Antibody Fv design against the Thiamine S protein from Methanoplanus

Target sequence: MRCKFTLTKENITKEAEFEEGTPLSDLLFNCGIIPDTVIIELNGRIIPEDEPAEEADYDVVTTASRG

Starting Fv, numbered sequentially along each chain: VH: EVQLVESGPGLVQPSQSLSITCTVSGFSLSSRGVHWVRQSPGKGLEWLGVIWSGGSTDYNAAFISRLSITKDNSKSQVFFKMNSLQPNDTAVYYCDREISGGGGIVYWGQGTLVTVSA VL: DVLMTQSPLSLPVSLGDQASISCRSSQTLVDSDGDIYLEWYLQKPGQSPKLLIYKGSKLLYGVPDRFSGSGSGTDFTLKISRVEAEDLGVYYCFQSLQYPLTFGGGTKLEIK

Every structure and outcome here was a computed prediction, not an experimental measurement.

Step 1. Applied to the starting design, VL S96Y in CDR-L3 was predicted to be binding-neutral and was not kept. Serine and tyrosine both hydrogen-bonded to target R66 through the backbone, so the ring added no contact of its own. The pose shifted, trading some polar contacts for packing elsewhere.

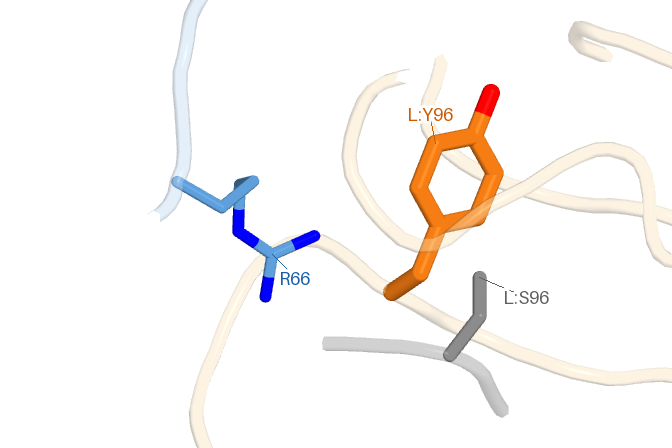
VL S96Y beside target R66, with the old side chain gray, the new one orange and target residues blue. Only one of the repeated predictions is pictured each time, with dashes for its possible hydrogen bonds; a bond that most other predictions lack is treated as absent in the text.

Step 2. In this binder, VL L60I in CDR-L2 did not alter predicted binding and was set aside. Isoleucine kept leucine's backbone hydrogen bond to target R45 and its packing on target I46. It also reached target P48, but VL Y61 lost that contact, so the similarly sized side chain seemed only to redistribute the packing.

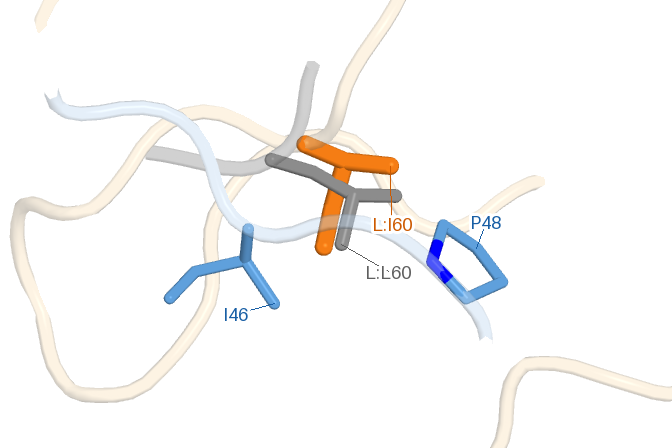
VL L60I with target I46 and P48.

Step 3. VH R32Y in CDR-H1 made the modelled binder stickier toward the target, and this design became the reference. Arginine had formed salt bridges with target D36 and E49, whereas tyrosine hydrogen-bonded to E49. VH S100 gained contacts with target P35 and D36, although VL Y61 lost some of its own. A neutral aromatic donor may have seated the loops better than a flexible cation, even against acidic residues.

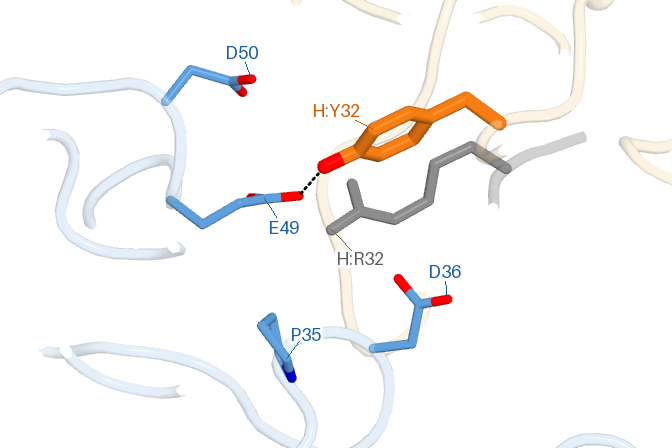
VH R32Y with target P35, D36, E49 and D50.

Step 4. With VL L60V in place, the binder was predicted to bind worse, and the mutation was dropped. Leucine had packed on target P48 and made a backbone hydrogen bond to target R45. The variant had no reliable pose to inspect. Since isoleucine had been tolerated, valine's shorter reach was a likelier cause than its branching.

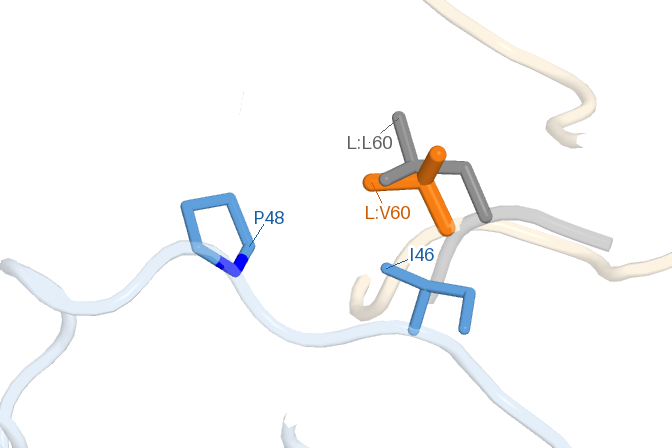
VL L60V with target I46 and P48.

Step 5. Applied to the reference, VL Y61R in CDR-L2 disfavored predicted binding and was discarded. Tyrosine had rested against target I47 and shared a main-chain hydrogen bond with target I46. The variant could not be placed with confidence, but a charged, flexible side chain may have been a poor substitute for a ring against this nonpolar stretch.

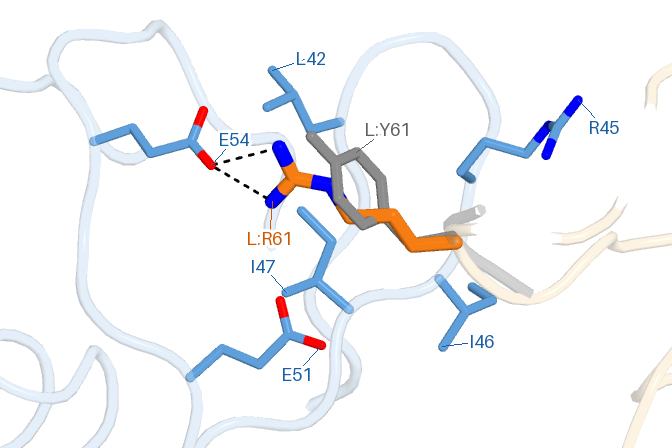
VL Y61R with target R45, I46, I47, E51 and E54.

Step 6. Together, VH E98D in CDR-H3 and VL L59I in CDR-L2 sharply reduced predicted binding, and neither was kept. VH E98 had formed a salt bridge with target R66, while VL L59 had packed on target R45 and paired its backbone with target I46. No dependable pose emerged. A shorter acid might have missed the arginine, or branching near the backbone might have upset the pairing; the effects could not be separated.

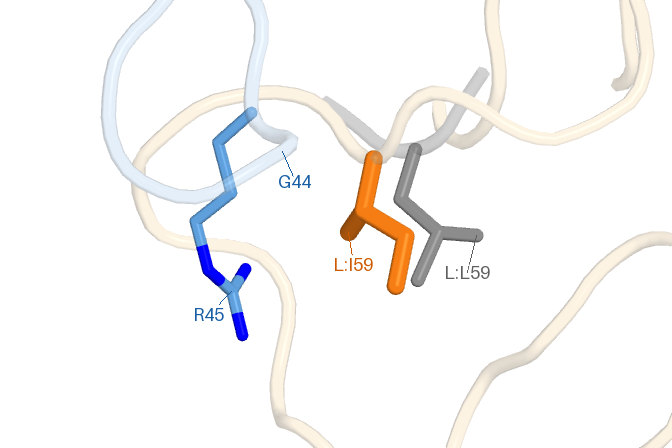
VL L59I with target G44 and R45.

Step 7. VH G101D in CDR-H3 rendered the binder stickier in the prediction and gave a new reference. Aspartate retained glycine's main-chain hydrogen bond with target D36. It added hydrogen bonds to target S65 and the backbone of target R66 and G67, plus backbone bonds to target D36 and T63. Engaging the target's C-terminal tail apparently outweighed placing a negative charge near D36.

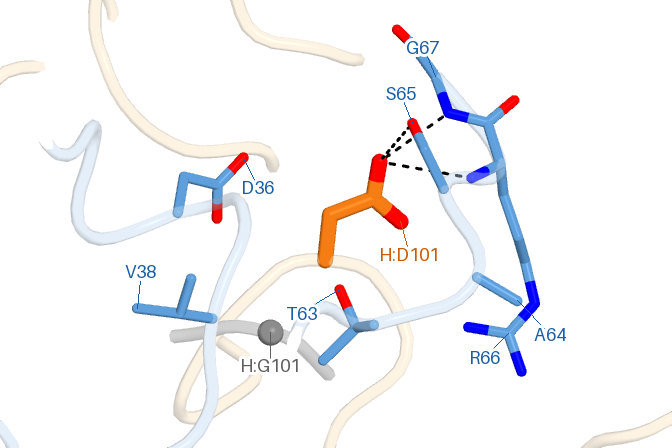
VH G101D with target D36, T63, S65, R66 and G67.

Step 8. With VH R97V and VH G102L in CDR-H3, the binder was expected to bind much worse, and both were rejected. VH R97 had formed a salt bridge with target E49, and VH G102 had only grazed target T63, A64 and R66. The variant's pose was uncertain. Losing the charge, crowding the glycine's space, or both could have been responsible.

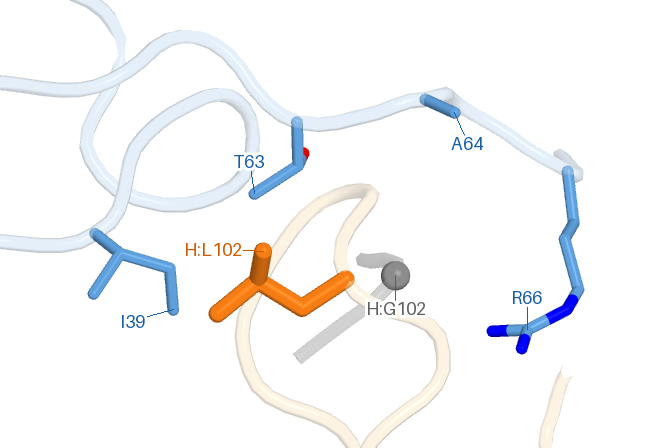
VH G102L, laid onto the earlier design's pose, with target I39, T63, A64 and R66.

Step 9. Applied to the reference, the framework mutation VL Y54L favored predicted binding and was carried forward. Tyrosine had packed on target I39 and I46, while leucine touched only I46. VH R97 switched its salt bridge from target E49 to D50, and VL Y61 moved from target I47 to P48. A smaller hydrophobe may have let the surfaces settle, but the contacts did not clearly explain the gain.

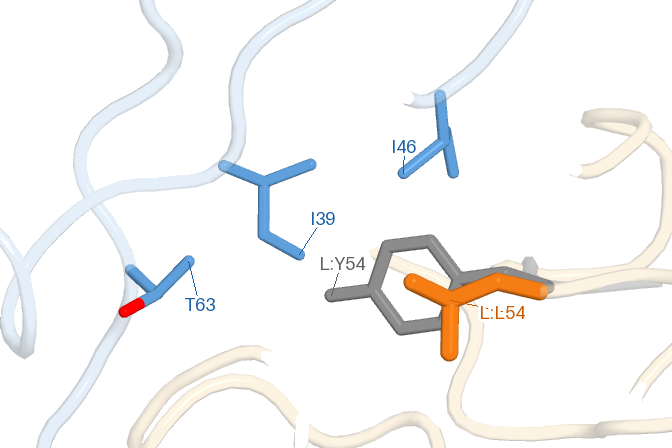
VL Y54L with target I39, I46 and T63.

Step 10. In this binder, VH Y32I with VH G102P greatly reduced predicted binding, and the reference stood. Isoleucine still touched target D36 but lost tyrosine's packing and hydrogen bond with target E49. Proline pressed on target T63 and R66, which glycine had only brushed, and VH R97 lost its salt bridge with target D50. Either the missing hydroxyl or a stiffened CDR-H3 could have carried the cost.

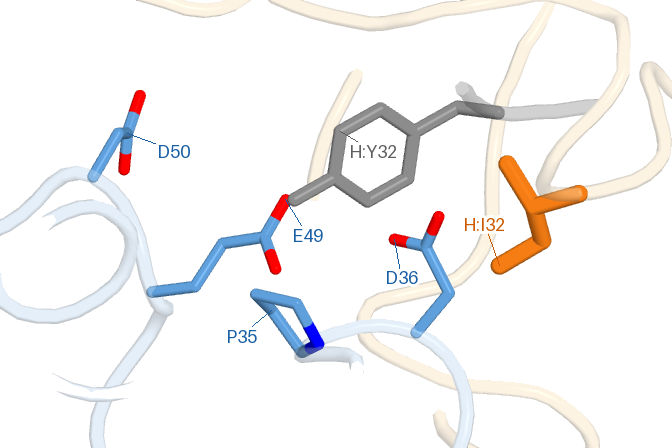
VH Y32I with target P35, D36, E49 and D50.

Step 11. VH S100W with the reversion VH D101G made the modelled binder stickier, and the pair entered the reference. Serine had touched target D36 and hydrogen-bonded to the backbone of target V38. Tryptophan spread across target S25, L28, P35, D36, V38 and E49, and hydrogen-bonded to E49. Glycine gave up the tail contacts but removed the like charge beside target D36, and VH R97 regained target E49. Burying a large ring was a plausible source of the gain, although neither mutation was tested alone here.

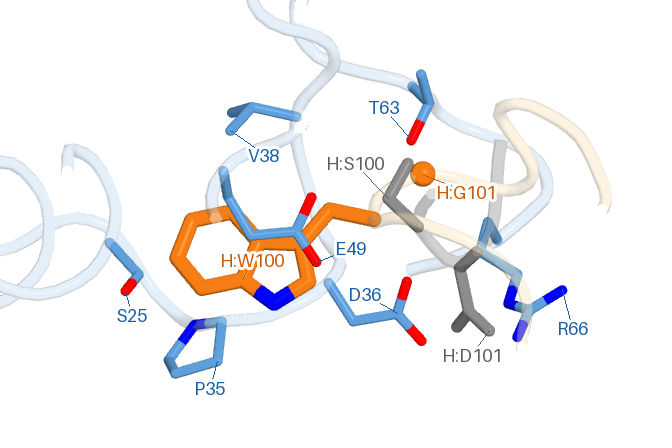
VH S100W and VH D101G with target S25, P35, D36, V38, E49 and R66.

Step 12. With VH E98V in place, the binder was predicted to bind worse, so glutamate stayed. The salt bridge to target R66 disappeared, and valine made no lasting contact. VH W100 also shifted from target S25, L28 and P35 toward target I39 and T63, suggesting that the bridge had helped position CDR-H3.

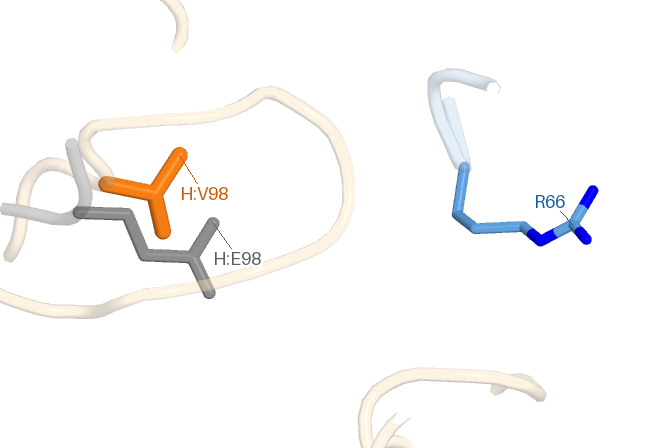
VH E98V with target R66.

Step 13. Applied to the reference, VH Y107E in CDR-H3 strongly disfavored predicted binding and was not adopted. Tyrosine had packed against target D50 and hydrogen-bonded to it, whereas glutamate held no stable contact. VH V2 lost target D50, and VH R97 lost target E49. An acid facing this acidic loop was probably repelled.

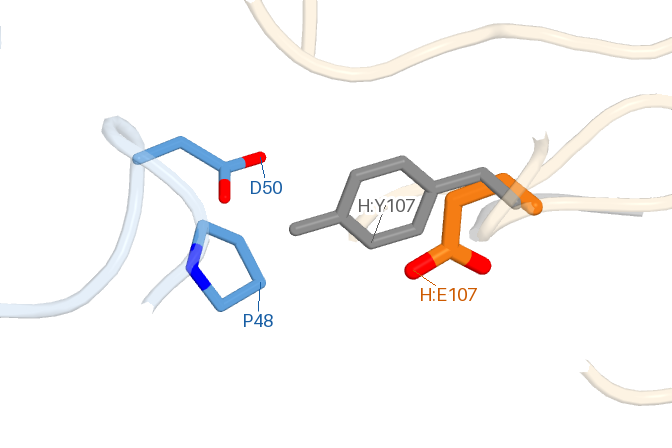
VH Y107E with target P48 and D50.

Step 14. In this binder, VL L101P in CDR-L3 left predicted binding about the same and was not retained. Neither leucine nor proline made persistent contact with the target, which likely explained the tolerance.

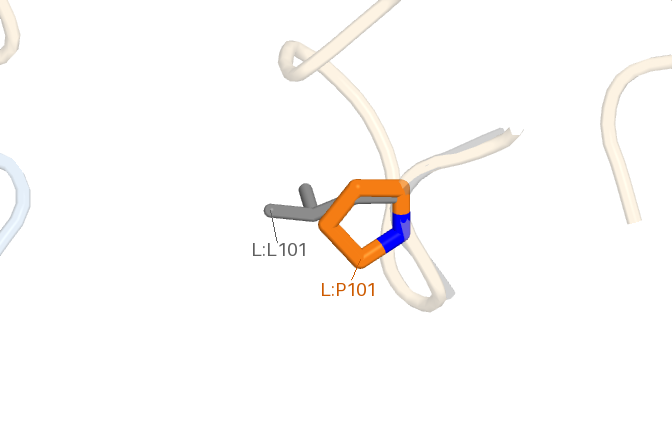
VL L101P, with no target residue close enough to be drawn.

Step 15. VH G33N in CDR-H1 with VH E98V left the modelled binder no more or less sticky, and the reference was unchanged. Valine again forfeited the salt bridge to target R66. Asparagine packed on target G67, where glycine had made no steady contact; VH H35 also reached G67, and VL Y99 hydrogen-bonded to the backbone of R66. Because VH E98V alone had been worse, VH G33N appeared to compensate through another hold on the tail.

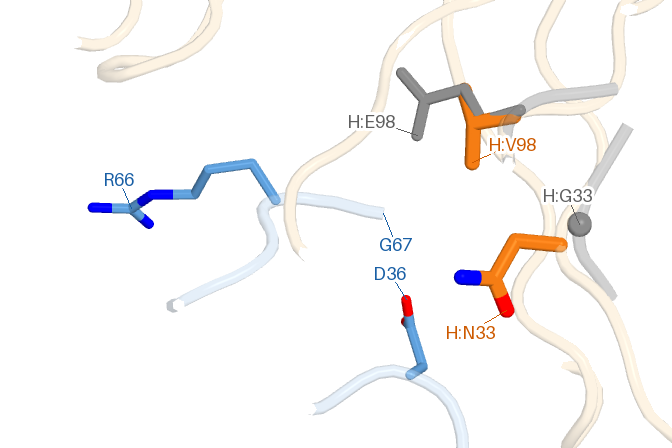
VH G33N and VH E98V with target D36, R66 and G67.

The best design came from step 11 and differed from the start by VH R32Y, VH S100W and VL Y54L. It was predicted to bind far better than the starting Fv, with a confidently modelled interface.

Final Fv: VH: EVQLVESGPGLVQPSQSLSITCTVSGFSLSSYGVHWVRQSPGKGLEWLGVIWSGGSTDYNAAFISRLSITKDNSKSQVFFKMNSLQPNDTAVYYCDREIWGGGGIVYWGQGTLVTVSA VL: DVLMTQSPLSLPVSLGDQASISCRSSQTLVDSDGDIYLEWYLQKPGQSPKLLILKGSKLLYGVPDRFSGSGSGTDFTLKISRVEAEDLGVYYCFQSLQYPLTFGGGTKLEIK

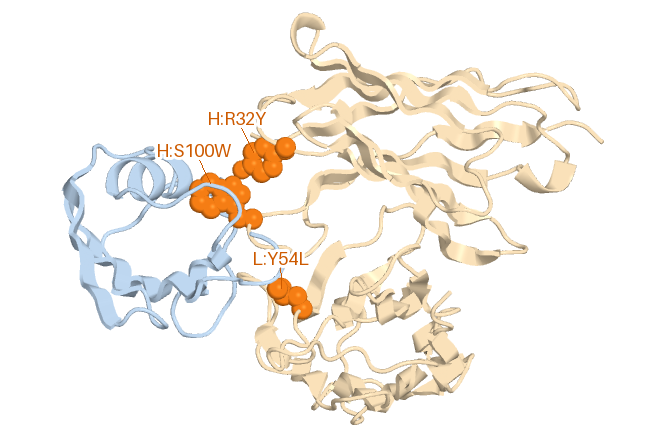
The whole final complex, with the target pale blue, the binder pale orange and side chains differing from the start as orange spheres.

On VH, the predictions favored a large aromatic at position 100, paired with G101, to cover the target surface around L28, P35 and V38. Target E49 and D50 were best met by the tyrosines VH Y32 and Y107 alongside the positive VH R97. Target R66 favored the acid VH E98 unless the tail was held another way.

On VL, the predictions favored hydrophobic side chains along target I46 and P48: leucine at 54 and 59, leucine or isoleucine at 60, and tyrosine at 61, with VL 59 and 61 pairing their backbones with I46. VL K58 and D65 supplied opposite charges to target E41 and R45, though neither was varied.

The predictions argued against an acid at VH 107, arginine at VL 61 and valine at VL 60. Replacing VH G102 also looked risky, as did VH R97V, Y32I and E98D and VL L59I, but those mutations were only tried in pairs.